Client: My target is a Rieske domain-containing protein from an unclassified Alkalinema: MKRRNFLQWFGLGGLMVNLPTGLVAMLSGCKASVAEGFRKVGSIAELDEKGFFFQEYFTANPLLVVRQPKTPNTLTAVDPICTHQGCVVNWQKEKGAFVCPCHGAVFSPEGKVLQGPADRDLPTYPVELRGQEIWVSSR

The starting binder is a nanobody: QVQLQESGGGLVQAGGSLRLSCVASGRIDSTNLLVWFRQAPGKERKFVAAIFRRRITYAESVKGRFTISRDNAKNTVHLQMNSLKPEDTAVYYCHSFSFRTMEEYWGKGTQVTVSS

Backbone model:
């Protein structure tokens, strides 16, 4: 009976324990299709001149890209449709926040809800600065 | 510089209709968010309706009764108000925000009074 304990040994559980963190991350990272589909949307010069980059037709929705105030080498790309009732937020540079003009919802530079009535974060897109070009992945 | 001018307000009996217009002196285009607000005496200004491109949003209190629309060729936004109630009595303000310039503009308002 015990001669087949390599087939019955529970060391596979230990091996799986060693793999789960990396494997789970890799399986979650199989959302790489979310990161694929990068396209050039504009230049960093435009963003820096205006304090934001706006593209009216990125998907069915607009695209708004800003530098994060605390980490300016990091960009945030958001779907600017307010999660409360579908108004379009604007970027208020002096406040370092996205603000919905309809009911005053406020979102962080990372798109996180700071002030209701919105109760969900703004959707974000993967964004990269490639040289002087802004590249954003749709979904 | 853009200036906004509302028109079409007035006195109407409950159940009646009014059509508000807001004419911009400068160009408005698909990068403009256009909003109607209203303010009753002694109350805070409240959202009524917004339009951005084809995306339209209404306050729950007016949904099904009011219709926002825009005419970019005429630099105009409209608010068709049907089945008016005394609670709709307010000054109605047109508001514009440009994603091209990040500037916002307000009209001077037009009075709507709904008698019972």
């Amino acid at each position: 009976m015990k001669r087949r304990n390599f087939l019955q040994w529970f060391g596979l559980g230990g091996l799986m324990v060693n793999l789960p963190t990396g494997l789970v991350a890799m399986l979650s990272g199989c959302k790489a299709s979310v990161a694929e589909g990068f396209r050039k949307v504009g230049s960093i010069a435009e963003l820096d001149e205006k304090g934001f980059f706006f593209q009216e037709y990125f998907t069915a929705n607009p695209l708004l890209v800003v530098r994060q105030p605390k980490t300016p080498n990091t960009l945030t790309a958001v779907d600017p449709i307010c999660t409360h009732q579908g108004c379009v937020v604007n970027w208020q540079k002096e406040k370092g926040a996205f603000v919905c003009p309809c009911h005053g919802a406020v979102f962080s530079p990372e798109g996180k809800v700071l002030q209701g009535p919105a109760d969900r974060d703004l959707p974000t897109y993967p964004v990269e600065l490639r040289g002087q070009e802004i590249w954003v992945s749709s979904r | 510089q853009v200036q906004l001018q509302e028109s079409g307000g007035g006195l109407v009996q409950a159940g009646g209709s009014l059509r508000l217009s807001c004419v911009a002196s400068g160009r408005i285009d698909s990068t403009n968010l256009l909003v109607w607000f209203r303010q009753a005496p002694g109350k805070e200004r409240k959202f009524v309706a917004a339009i951005f491109r084809r995306r339209i949003t209404y306050a729950e209190s007016v949904k099904g009764r009011f219709t926002i629309s825009r005419d970019n060729a005429k630099n105009t936004v409209h608010l068709q108000m049907n089945s008016l109630k005394p609670e709709d009595t307010a000054v109605y303000y047109c508001h514009s925000f440009s994603f091209r310039t990040m500037e916002e503009y307000w009209g001077k308002g037009t009075q709507v009074t709904v008698s019972s």

How does it sit?

Consultant: Every structure and outcome here is computed, not measured. Numbering runs sequentially along each chain. Binder F52 in CDR2 and F99 in CDR3 share a hydrophobic patch, target F54 and V88. Framework F37 and F47 together cover target C87 and P101 to H103, while binder S30 and R53 hydrogen-bond to target E56. This design is our initial baseline.

Client: Quick sanity check on F52→N with F97→Y: gain, loss, or wash?

Consultant: A large predicted loss. Binder F52 originally rests on target F54, P62 and V88, and F97 in CDR3 on target N90. The mutant has no reliable pose. Small, polar asparagine probably suits the patch poorly, though either mutation could be responsible.

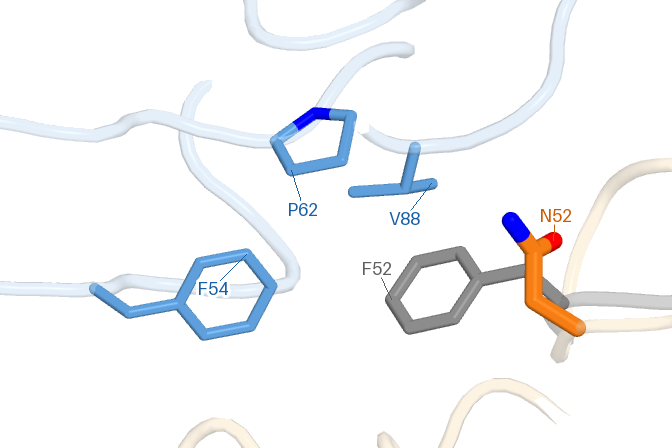
Binder F52→N beside target F54, P62 and V88, with the old side chain gray, the new orange and target residues blue. Each close-up shows one of several predicted models, with close polar atoms joined by dashes; a bond that most other predictions lack is treated as absent in the text.

Client: Is S30→G with T31→A and R53→N a gain-of-affinity combination?

Consultant: No, it reduces predicted affinity. In CDR1, G30 loses the hydrogen bond to target E56, while A31 trades packing on target F54 for a backbone bond to E56. Binder N53 leaves E56 and bonds to target Y57. The new bonds apparently fail to compensate.

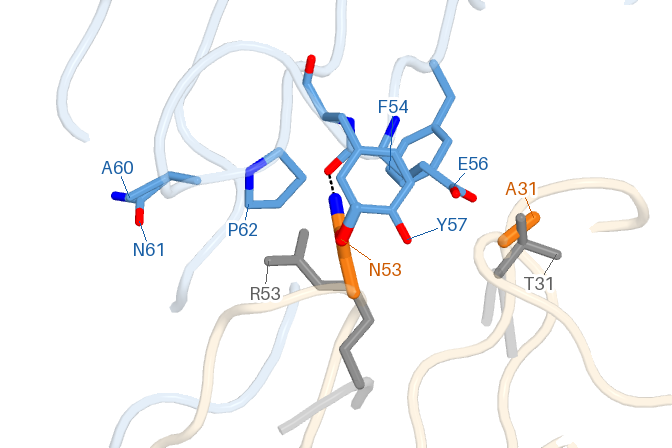
Binder R53→N and T31→A near target F54, E56 and Y57.

Client: Is S30→L with L33→M and R100→K harmful or helpful?

Consultant: Harmful, the predictions say. M33 in CDR1 keeps target P101 and adds V88, and position 100 in CDR3 stays peripheral. However, binder positions 30 and 53 lose their bonds to target E56, and binder T57 loses its bond to target Q85 and packing against C87.

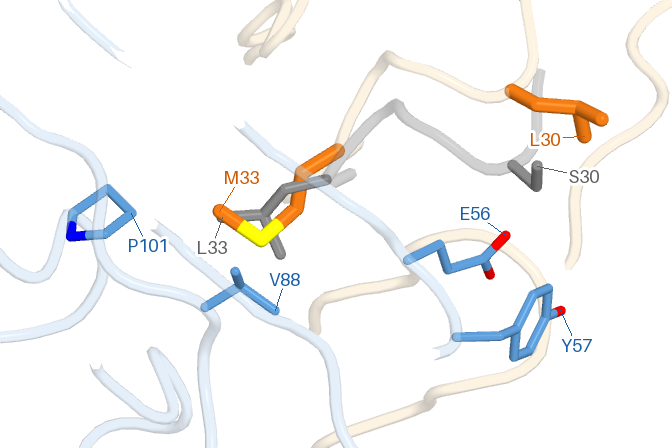
Binder L33→M and S30→L with target E56, V88 and P101.

Client: Is complex formation favored or disfavored by F99→W?

Consultant: Disfavored, as modelled. Binder F99 nestles against target F54, V88, V89 and N90, whereas the mutant cannot be placed with confidence. Tryptophan may be too bulky here.

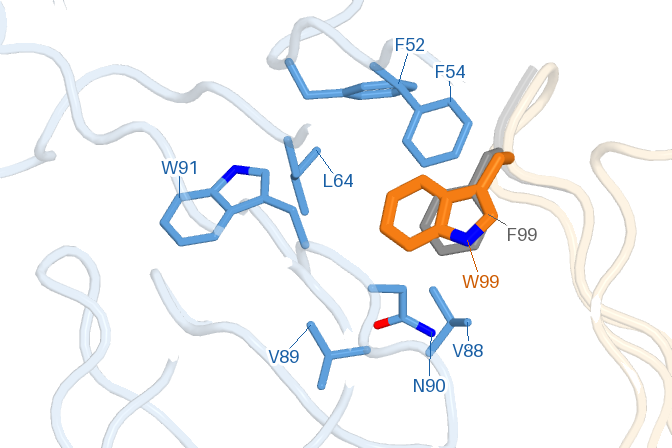
Binder F99→W among target F54, V88, V89 and N90.

Client: Might S30→R, R53→K and F97→H make this a weaker binder?

Consultant: Yes, far weaker by prediction. The original residues engage target E56, Y57 and N90, but without a trustworthy mutant pose, contacts cannot explain the drop.

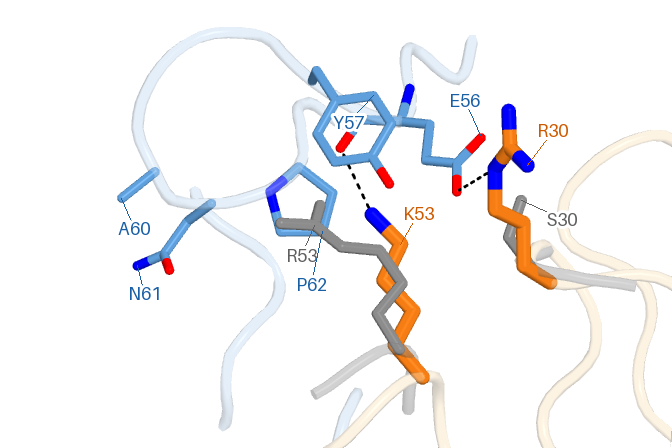
Binder R53→K and S30→R near target E56 and Y57.

Client: What consequence do S30→P and F52→L have for binding?

Consultant: Predicted binding becomes weaker. Binder L52 keeps target V88 but misses F54 and P62, suggesting that leucine cannot span what the ring does. Proline lacks serine's hydroxyl for target E56, and binder R53 and T57 also lose hydrogen bonds.

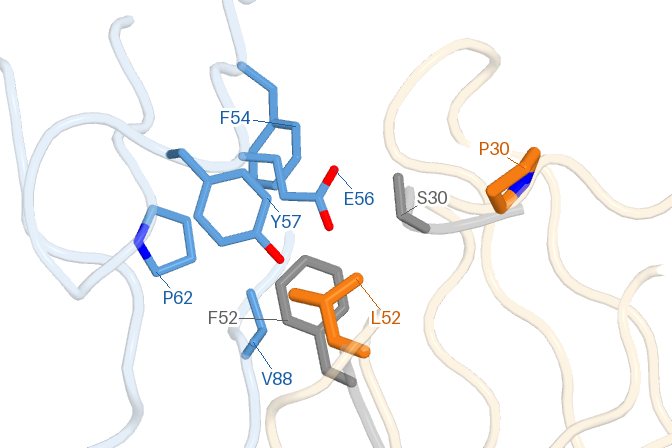
Binder F52→L and S30→P with target F54, E56, P62 and V88.

Client: S30→K, L33→R and F97→S: gain, loss, or wash?

Consultant: A large computed loss. These positions originally contact target E56, P101 and N90, respectively. No dependable pose emerges, so the cause stays open.

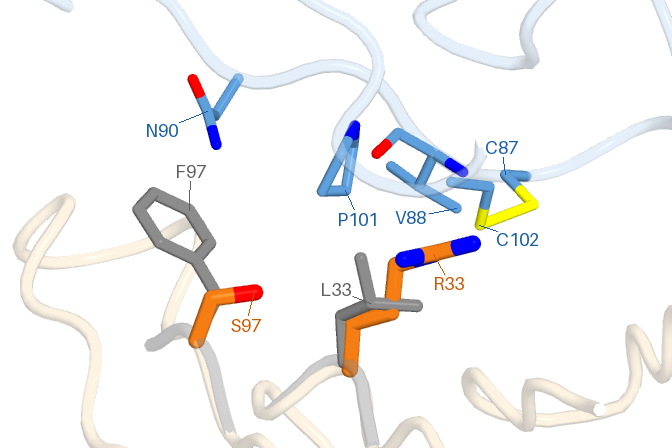
Binder L33→R and F97→S, laid onto the earlier pose, near target V88, N90 and P101.

Client: Does R53→M with R55→K gain affinity?

Consultant: No, predicted affinity is about unchanged, so the baseline stays. In CDR2, M53 loses the bond to target E56's backbone but lies against E56, Y57 and P62. Binder K55 exchanges target N61 and I81 for G86. Neither arginine seems indispensable.

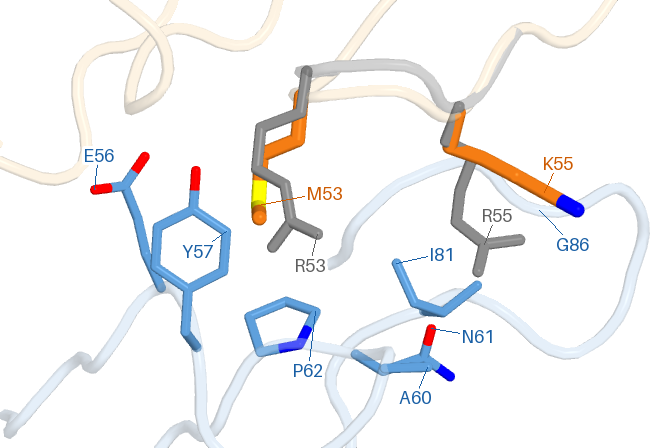
Binder R53→M and R55→K near target E56, P62, I81 and G86.

Client: Is M102→G harmful or helpful?

Consultant: Very helpful, by prediction, and it becomes the baseline. M102 in CDR3 leans on the target's F52 and W91; glycine only grazes that F52. Binder F97 and F99 now reach it instead, and F99's backbone bonds to target K50, although contacts with target C87 and V89 thin out. Removing the side chain plausibly lets the loop settle closer.

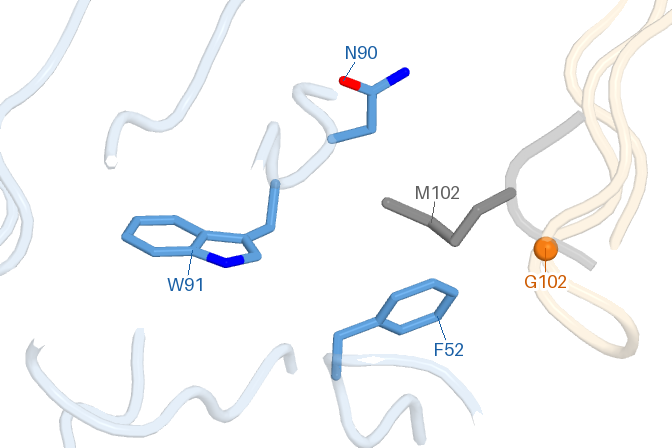
Binder M102→G beside target F52, N90 and W91.

Client: Is complex formation favored or disfavored by T31→S, T57→N and F99→K?

Consultant: Strongly disfavored in the predictions, with no credible pose. In the baseline, binder T31 skims target E56, T57 meets target C87, and F99 contacts target F52, F54, V88 and N90. Putting lysine's charge in that largely hydrophobic site is a likely cost, though it is not isolated.

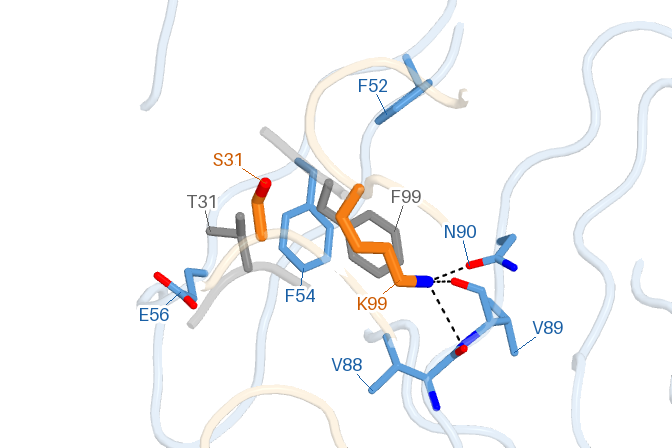
Binder F99→K and T31→S with target F52, F54, E56 and V88.

Client: Could you tell me if L33→Q with F97→D makes a weaker binder?

Consultant: Not weaker; predicted stronger, in fact, and both join the baseline. Binder position 33 swaps packing on target P101 for a hydrogen bond to the V88 backbone. Binder D97 gives up target F52 but bonds to N90, which phenylalanine merely rested against. Both polar groups seem to find partners, and the credit cannot be divided.

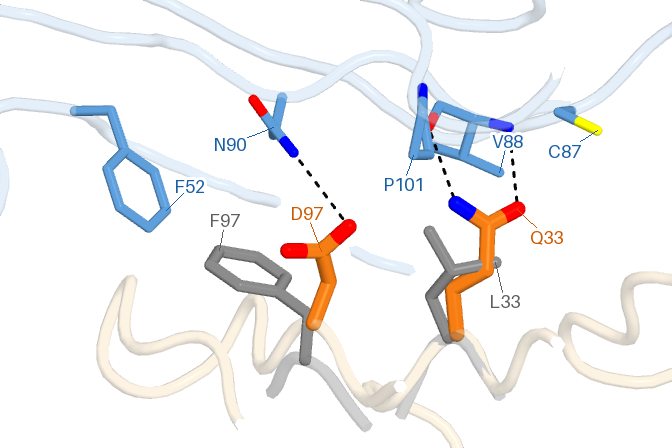
Binder L33→Q and F97→D near target V88, N90 and P101.

Client: What does T57→K do to binding?

Consultant: Essentially nothing, as computed, so threonine stays. This CDR2 position loses its bond to target Q85's backbone, but lysine lies along Q85, G86 and C87, perhaps an even trade.

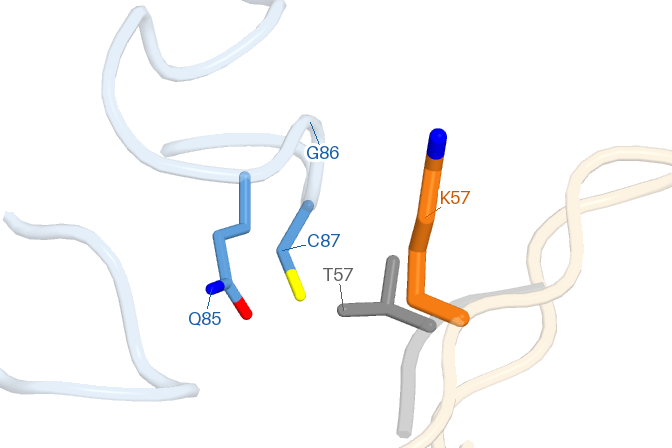
Binder T57→K beside target Q85, G86 and C87.

Client: Quick check on F52→V with R55→Q: gain, loss, or wash?

Consultant: A large predicted loss. Binder V52 retains target V88 but loses F54. Binder Q55 drops the bond to target N61 and scarcely reaches I81. Since another mutant tolerates replacing R55, I suspect the missing ring.

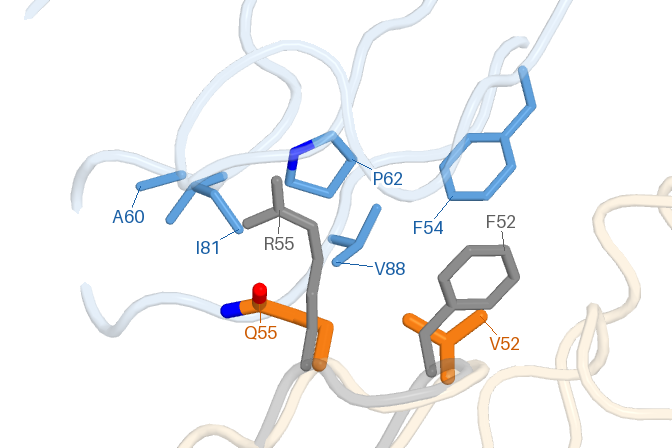
Binder R55→Q and F52→V near target F54, I81 and V88, with the old binder laid onto the new pose.

Client: Do T31→G, R53→L and T57→L together gain affinity?

Consultant: Yes, predicted affinity improves, making this the baseline. Binder L53 sits against target E56 and P62, and binder L57 against target G86 and C87, giving up bonds to the E56 and Q85 backbones. Position 31 stays marginal. Binder V35 and F37 gain target C102, and binder R55 moves its bond from target N61 to G86's backbone. Nonpolar packing may seat CDR2 better, though no mutation is isolated.

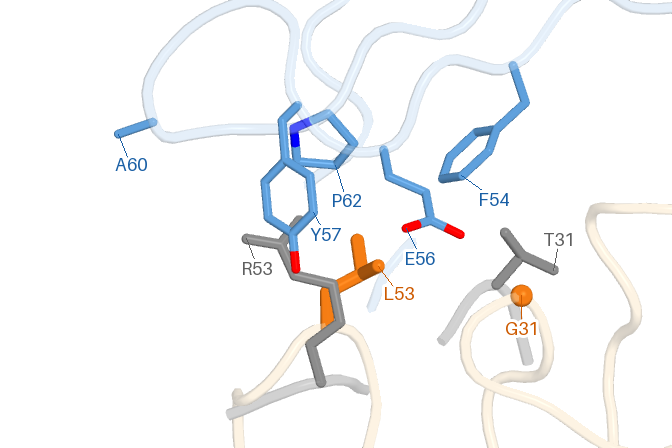
Binder R53→L and T31→G near target E56, Y57 and P62.

Client: Is S30→T harmful or helpful?

Consultant: Neither, as modelled, so serine stays. Threonine only brushes target E56, which suggests that serine's hydrogen bond is not crucial by itself.

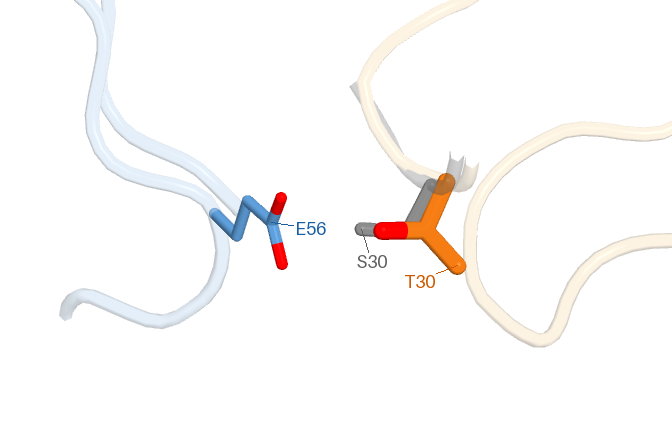
Binder S30→T beside target E56.

Client: Do S30→I and G102→E favor or disfavor the complex?

Consultant: They are predicted to disfavor it. Binder I30 loses target E56, E102 presses on target F52, and binder L53 shifts from target P62 to Y57. Restoring bulk at 102 may hinder CDR3, but isoleucine could contribute too.

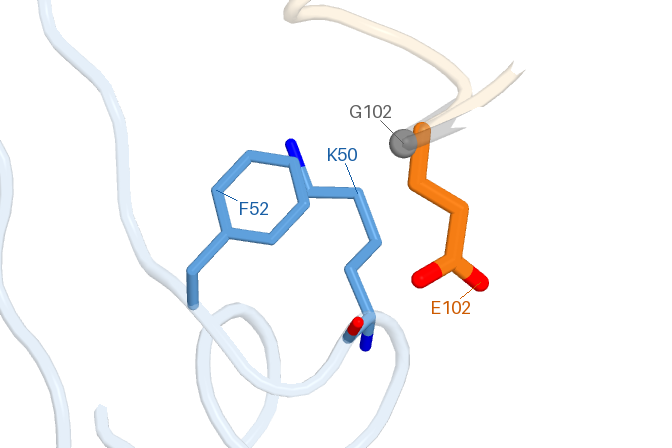
Binder G102→E beside target K50 and F52.

Client: I wonder whether F99→M makes this a weaker binder.

Consultant: Yes, it is expected to be weaker. Methionine keeps target F54 and N90 but loses V88, V89 and the backbone bond to K50. A flexible chain apparently fills this site less well than a flat ring.

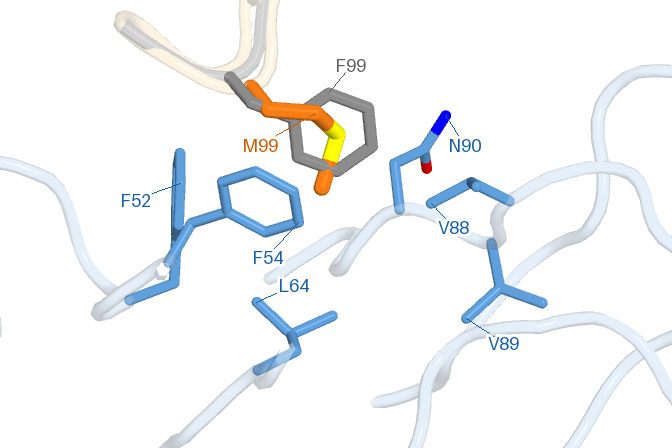
Binder F99→M among target F54, V88, V89 and N90.

Client: Which design comes out best overall?

Consultant: The one carrying T31→G, L33→Q, R53→L, T57→L, F97→D and M102→G. It is predicted to bind far better than the start, with a confidently modelled interface: QVQLQESGGGLVQAGGSLRLSCVASGRIDSGNQLVWFRQAPGKERKFVAAIFLRRILYAESVKGRFTISRDNAKNTVHLQMNSLKPEDTAVYYCHSDSFRTGEEYWGKGTQVTVSS

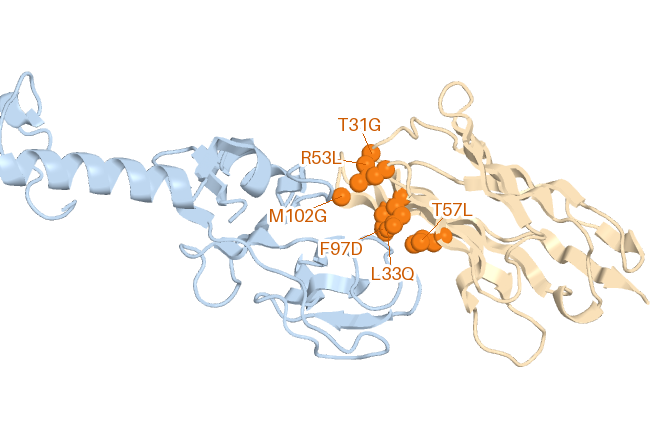
The whole final complex, target pale blue and binder pale orange, with side chains that differ from the start as orange spheres.

Client: So what does this target want from a binder?

Consultant: The predictions favor phenylalanines at binder 52 and 99 over target F54 and V88, with framework F37 and F47 covering target P101 to H103. Around that core, they favor polar Q33 and D97 bonding to target V88's backbone and N90, leucines at binder 53 and 57, and glycine at 102. Of those mutations, only M102→G shows its benefit alone.

They argue against bulk at binder 102 and against replacing either central ring: even tryptophan or methionine at 99 fares worse, and so does every mutant lacking binder F52, though each of those carries another mutation. At binder 30, serine or threonine is the safer choice, since other residues appear only in combinations predicted to weaken binding.